# Substitutions in a minibinder against a Corynebacterium histidine kinase

The target is a histidine kinase from Corynebacterium.

Target sequence: MQVPEESDTPPLSVQRVRRVLSARQIEYLTAESGDTGVEFDEVTCWISVGADVLTIRADWPGTLPIERLEDVRTLLRRWHAEHYWPTASFGVRDDGSVTVSAQCAYDFESGAADRQIDSAAAMSCAKINELFREVSGL

Starting binder sequence: SRKFRERLLQIYEDLDKTLDRIIAKYLPNGYDALSEKEKEEFRAQIPDAVAKTLIAIFELKNV

Backbone model:
Amino acid sequence: MQVPEESDTPPLSVQRVRRVLSARQIEYLTAESGDTGVEFDEVTCWISVGADVLTIRADWPGTLPIERLEDVRTLLRRWHAEHYWPTASFGVRDDGSVTVSAQCAYDFESGAADRQIDSAAAMSCAKINELFREVSGL
Amino acid sequence: SRKFRERLLQIYEDLDKTLDRIIAKYLPNGYDALSEKEKEEFRAQIPDAVAKTLIAIFELKNV
């Protein structure tokens, strides 16, 4: 079977994500799931690869009481009106406390160059940090 | 483009409407008034709404 000629946008893979991070001298964490974690400030951005999709997700490290839920919704509504990424959501723990999470997703069905992977990861983490600074200001 | 941005904002508005329905269904008397089963149901629906939003965004990119 013939080996395909290498393209300018090879298929996305976990190994390529990790190579891109290593080339920038960024230490990363690994999870049992195969996800790759990058810490900046007090947030870990988790990067996953599945079905040619690069997903970057993070959880805001704080919580808010349920009485603050409408404030969170108002913030997220404004965020979504002004920004393409991340998609932000809230959750509720068993004790009723409110959590916030954020996710970016990039479809690389046609493959990706290393610079595209790098840009997606870097911009996603920066935008997530911007969102989480606003959440922390509530 | 402007058309792309307008369609993206509609996707997020649809998320907000979905959240309004979930909150109206489960929280008119506050979270603590819910049974444990209702608390589980409420909490589980938030990831569903976000996932649907991400799917819509993916489809927008492929148009």

All structures and outcomes described here are model predictions, and none has been checked by experiment.

## D20L and K61R

Combining D20L with K61R gives a large predicted loss against the starting design. The binder's Asp20, in helix 1, originally forms a salt bridge with target Arg73, while Lys61, in helix 2, rests against target Tyr84 and Trp85. The variant cannot be placed reliably. Leucine cannot keep the salt bridge, a plausible cause, although either substitution could be responsible.

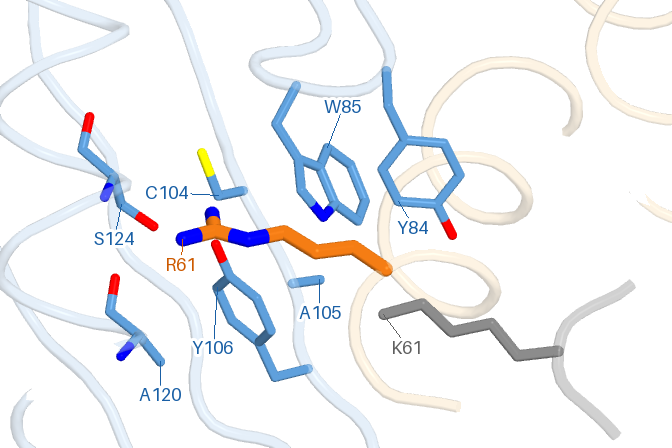
K61R overlaid on the earlier pose near target Tyr84 and Trp85, with the old side chain gray, the new one orange and target residues blue. In every panel, a dashed line is a polar contact in that particular model; the text follows the consensus of the predictions, so the two can differ.

## D16Y

With D16Y, predicted affinity falls sharply. Asp16 in binder helix 1 pairs with the positive charges of target Arg73 and Arg77. Tyrosine is bulky and neutral, and removing the charge without compensation may be why the model finds no dependable binding arrangement.

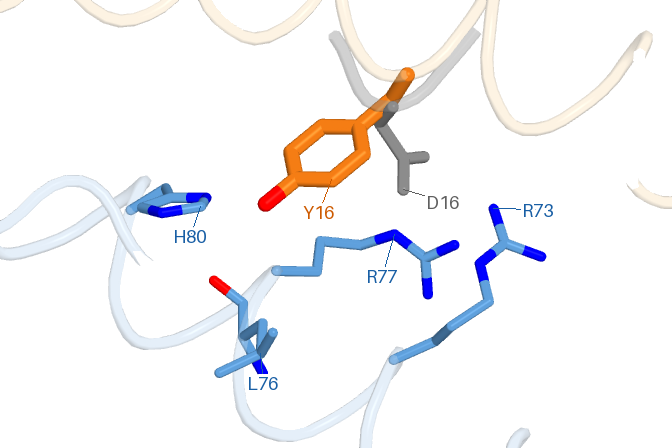
D16Y laid onto the earlier pose beside target Arg73, Arg77 and His80.

## Y31E

The Y31E design is far less likely to bind, by the model. Tyr31, in the binder's connecting loop, lies against target Ile66 and Gly96. Glutamate probably offers a poor replacement for a ring on this nonpolar surface, though the resulting complex is too uncertain to inspect.

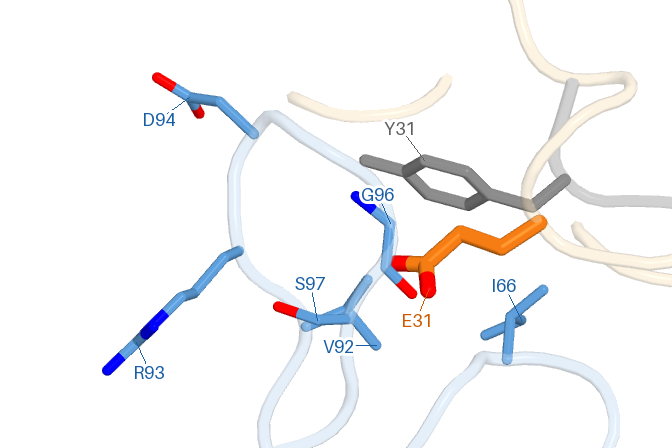
Y31E superimposed on the earlier pose near target Ile66, Asp94 and Gly96.

## D20E

D20E causes a large predicted loss, leaving the starting design as the incumbent, the best so far. Glutamate retains the charge that binder Asp20 presents to target Arg73, yet no convincing complex emerges. This suggests that side-chain length matters here as well as charge.

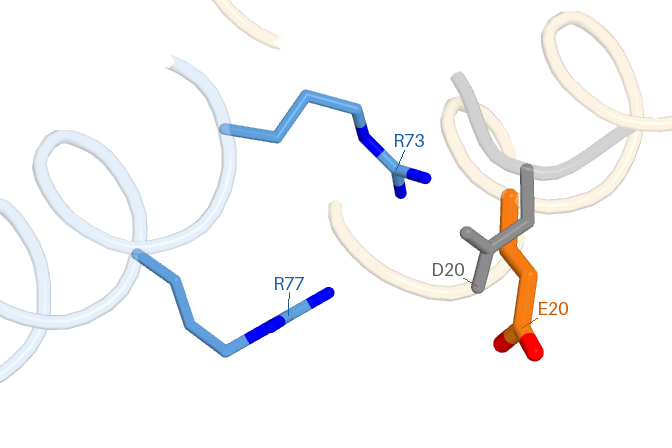
D20E on the earlier pose, with target Arg73 and Arg77.

## F58N

Predicted affinity rises greatly with F58N, and this design becomes the incumbent. Phe58 in binder helix 2 touches target Val53 and Ala105, whereas the smaller, polar asparagine makes no persistent target contact. The contacts alone do not explain the gain. One possibility is that the bulky ring hinders the seating of the rest of the binder.

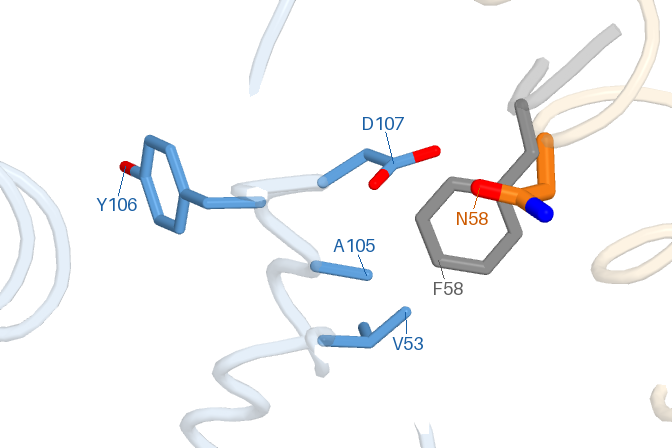
F58N beside target Val53, Ala105, Tyr106 and Asp107.

## D16N and F42L

Adding D16N and F42L to the F58N incumbent sends computed binding far down. Binder Asp16 forms salt bridges with target Arg73 and Arg77, and Phe42 in helix 2 meets target Val92. The substitutions remove a charge and shrink a hydrophobic side chain. Either could account for the model's inability to place the variant reliably.

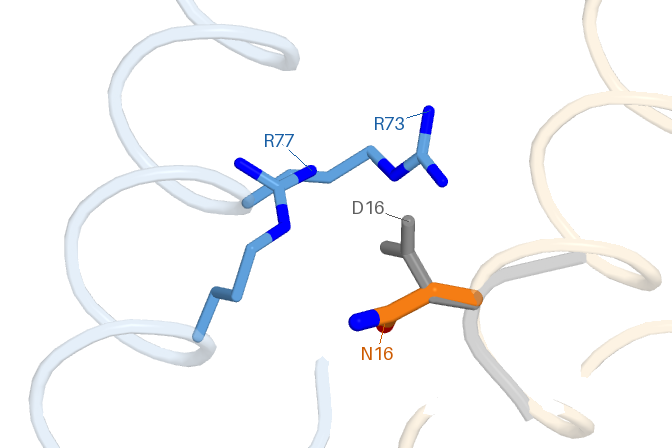
D16N overlaid on the earlier pose near target Arg73 and Arg77.

## Y12N

Predicted affinity decreases steeply with Y12N. Like the tyrosine in binder helix 1, asparagine contacts target His80 and Thr87 and hydrogen-bonds to Thr87, and it adds a bond to the Tyr84 backbone. However, the binder shifts. Its Phe4 reaches target Ala105, Tyr106 and Asp107, while its Arg5, Asp16 and Ile23 lose their links to target Ala81, Arg77 and Leu69, respectively. The large ring may help position the whole helix.

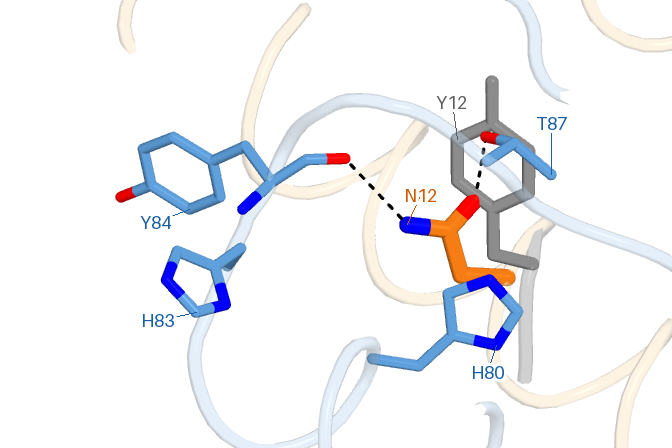
Y12N near target His80, Tyr84 and Thr87, with the old binder laid onto the new pose.

## I23L and I46L

Together, I23L and I46L produce a large predicted loss. Binder position 23, in helix 1, still touches target Leu69 and Arg73, and position 46, in helix 2, extends from target Phe90 to Gly91 and Val92. Binder Tyr31, however, loses its hydrogen bond to the target's Asp94 backbone. Altered side-chain branching may disturb the fit even when local contacts survive.

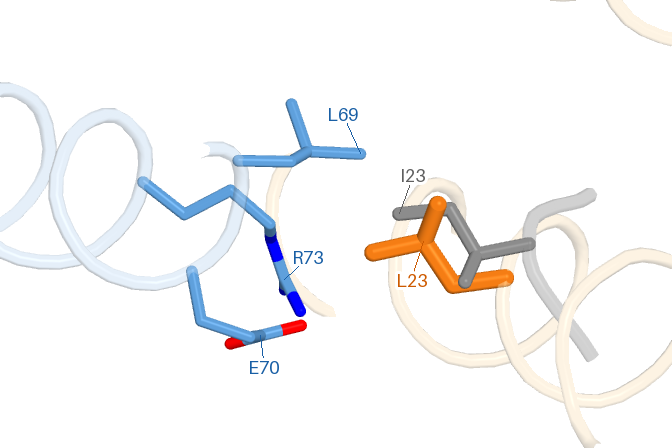
I23L with target Leu69, Glu70 and Arg73.

## D16R and R43Y

The design carrying D16R and R43Y is much less likely to bind, by the model, and its placement is unresolved. Arginine at binder position 16 would face the like charges of target Arg73 and Arg77. Arg43 in helix 2 lies along target Val92, Arg93 and Asp94, and tyrosine cannot reproduce its salt bridge with Asp94. Both substitutions plausibly spoil charge pairing.

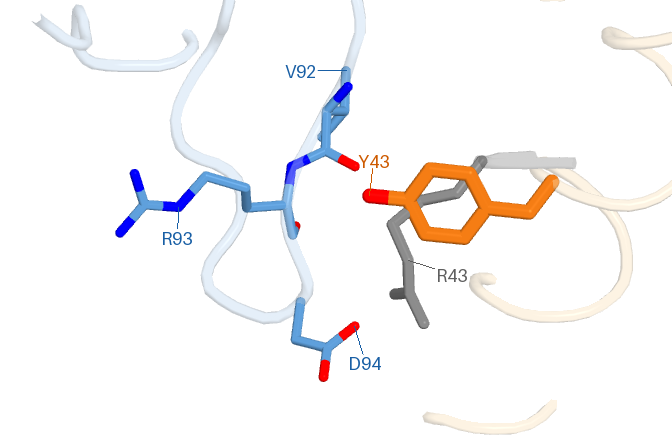
R43Y laid onto the earlier pose alongside target Val92, Arg93 and Asp94.

## F42W

Computed binding goes down sharply with F42W. Binder Phe42 sits against target Val92, and the tryptophan variant yields no trustworthy complex. The larger ring may not fit the available space.

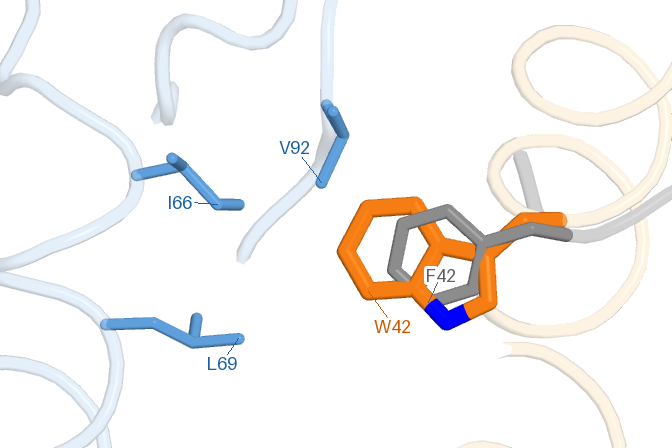
F42W on the earlier pose, near target Ile66, Leu69 and Val92.

## D16Y and L19E

Pairing D16Y with L19E gives a predicted gain, and both join F58N in the new incumbent. Binder Tyr16 gives up the aspartate's salt bridges but keeps its backbone hydrogen bond to target Arg73, lies against Arg77 and hydrogen-bonds to His80. One helical turn away, binder Glu19 retains leucine's contact with target Phe90 and adds a salt bridge with Arg73.

Glu19 may thus take over the charge pairing and free position 16 for a ring. The earlier design with D16Y alone also carries Phe58, however, so the different outcome cannot be assigned to L19E alone.

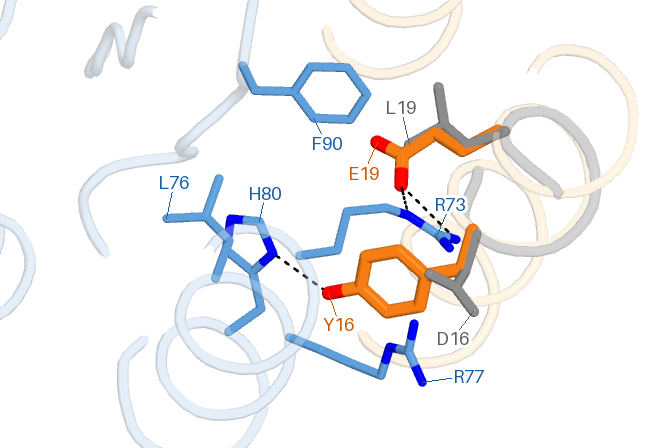
D16Y and L19E among target Arg73, Arg77, His80 and Phe90.

## I46L

On the new incumbent, I46L lowers predicted affinity. Leucine keeps the contact with target Phe90 and also reaches Val92, while binder Phe4 replaces Arg5 against target Tyr84. These contacts do not clearly explain the loss, although isoleucine's shape may suit the site better.

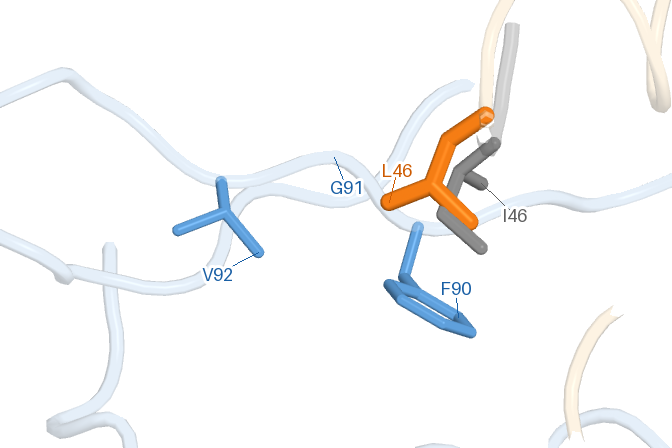
I46L next to target Phe90, Gly91 and Val92.

## I46L and L54V

When I46L is combined with L54V, the predicted loss is large. Binder Leu46 still meets target Phe90. In helix 2, Leu54 spans target Thr87 and Gln103, but the shorter valine reaches only Gln103, and binder Ile57 now touches target Trp85. Since I46L alone costs less, shortening residue 54 probably adds to the damage.

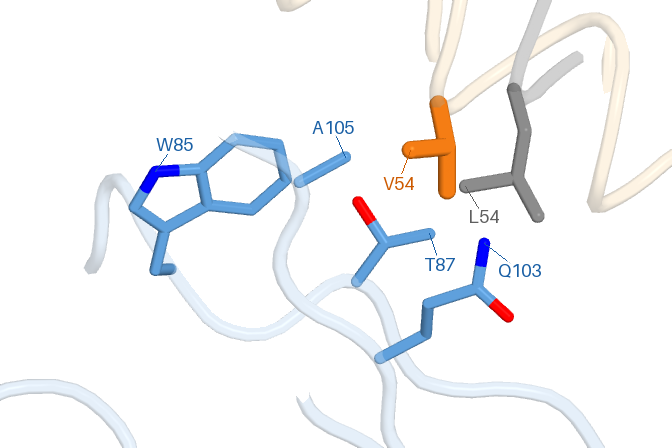
L54V with target Trp85, Thr87 and Gln103.

## I23V and L54V

Predicted affinity falls far below the incumbent's with I23V and L54V. Binder Ile23 rests on target Leu69 and Arg73, whereas valine only grazes them and Glu70. Binder Tyr16 also loses its backbone hydrogen bond to Arg73. Here Val54 retains both target Thr87 and Gln103, which points toward looser packing at position 23 without isolating it.

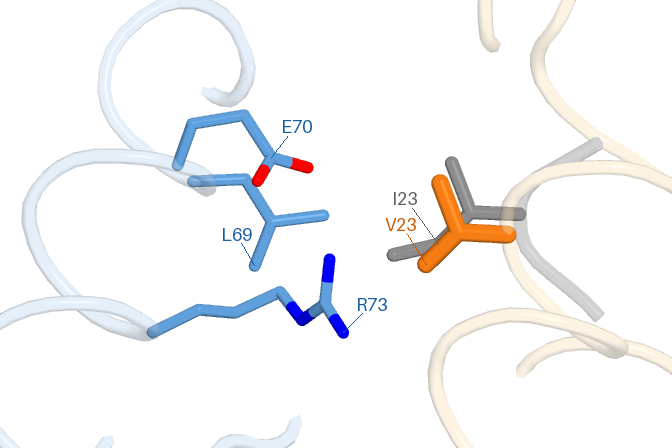
I23V beside target Leu69, Glu70 and Arg73.

## Y31H and I46E

Y31H with I46E leaves predicted affinity essentially unchanged, and neither is carried forward. Binder His31 touches target Asp94 and Gly96 but lacks tyrosine's reach to Ile66, Val92 and Asp95 and its hydrogen bond to the Asp94 backbone. Binder Lys39 now bonds to that backbone, and Glu46 keeps the contact with target Phe90. Meanwhile, binder Glu36 approaches the like charge of Asp94, and binder Arg43 leaves Val92 and Arg93. The favorable and unfavorable changes may cancel.

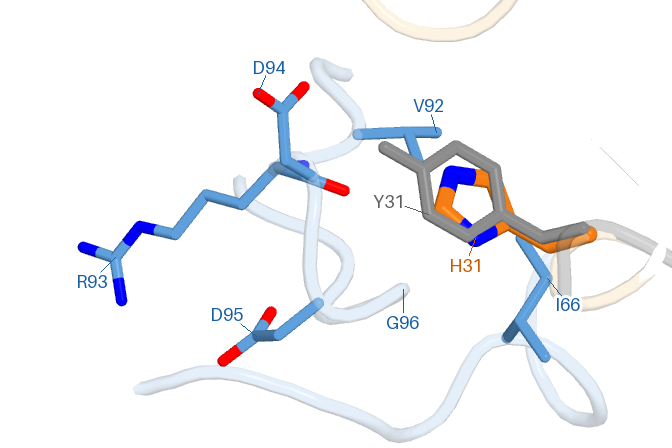
Y31H near target Ile66, Asp94 and Gly96.

## E19Y

A large predicted loss follows E19Y. Tyrosine preserves the contact with target Phe90 but removes the salt bridge to Arg73. Binder Ile23 also loses contact with Arg73, and binder Tyr16 trades its backbone hydrogen bond to that residue for packing against it and Leu76. The result supports a role for negative charge at position 19 once Asp16 is gone.

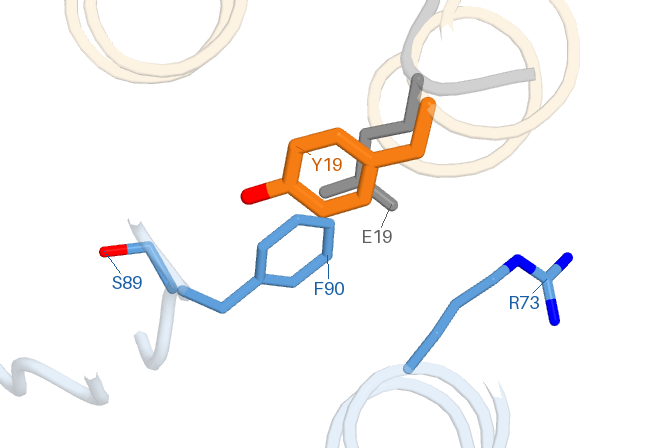
E19Y with target Arg73, Ser89 and Phe90.

## Y12T and Y16L

Y12T and Y16L together make the design far less likely to bind, by the model. In the incumbent, Tyr12 hydrogen-bonds to target Thr87 and Tyr16 to target His80. The variant has no reliable placement, perhaps because smaller side chains cannot replace the rings' reach and surface. Their separate effects are unknown.

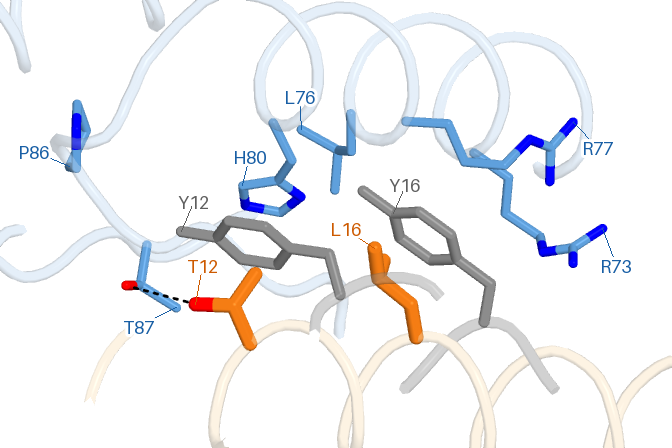
Y12T and Y16L near target Arg77, His80 and Thr87.

## L8F and Y12H

Computed binding goes down with L8F and Y12H, so the incumbent stands. Position 8 in binder helix 1 contacts target Tyr84 with either side chain. Binder His12 stays against target His80 but loses both packing and hydrogen bonding with Thr87. That loss may outweigh new bonds from binder Tyr16 to the backbone of target Leu76 and Arg77, though L8F could also contribute.

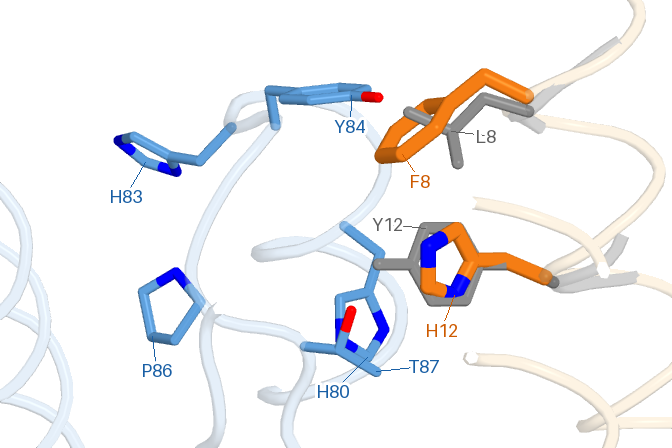
L8F and Y12H beside target His80, Tyr84 and Thr87.

## The design with D16Y, L19E and F58N

The best design overall carries D16Y, L19E and F58N, and its predicted affinity is far above that of the starting binder.

Final binder sequence: SRKFRERLLQIYEDLYKTEDRIIAKYLPNGYDALSEKEKEEFRAQIPDAVAKTLIAINELKNV

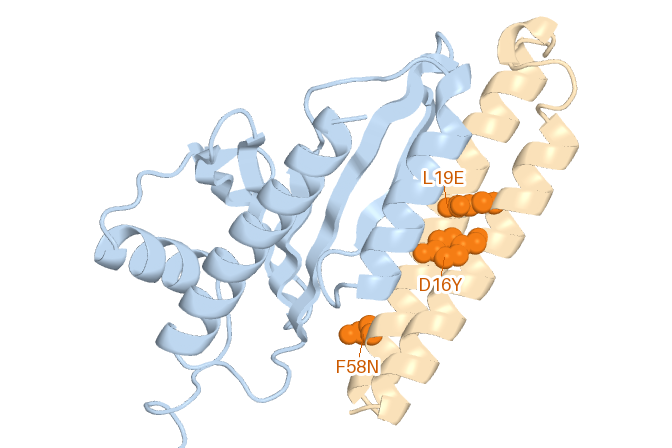
The whole final complex, with the target pale blue, the binder pale orange and the side chains changed by D16Y, L19E and F58N as orange spheres.

## What the predictions favor

Along binder helix 1, the predictions favor acidic partners for target Arg73, supplied by Glu19 and Asp20, with Ile23 providing hydrophobic contact beside target Leu69. Tyrosines at binder positions 12 and 16 combine broad packing with hydrogen bonds to target Thr87 and His80, although Tyr16 is favored only in the company of Glu19 and Asn58.

In the loop and helix 2, the modelled interface uses Tyr31 and Phe42 around target Val92, Arg43 opposite target Asp94, Ile46 on target Phe90, and Leu54 across target Thr87 and Gln103. Histidine at 31 and glutamate at 46 are tolerated as a pair. At position 58, the small, polar asparagine is strongly preferred to phenylalanine despite making no lasting contact.

The predictions argue against removing charge near target Arg73 without replacing it, shrinking binder Tyr12, placing glutamate at 31 or enlarging Phe42 to tryptophan. Even conservative substitutions deserve caution: D20E and I46L each reduce predicted affinity, as do the paired substitutions that alter Ile23 or shorten Leu54.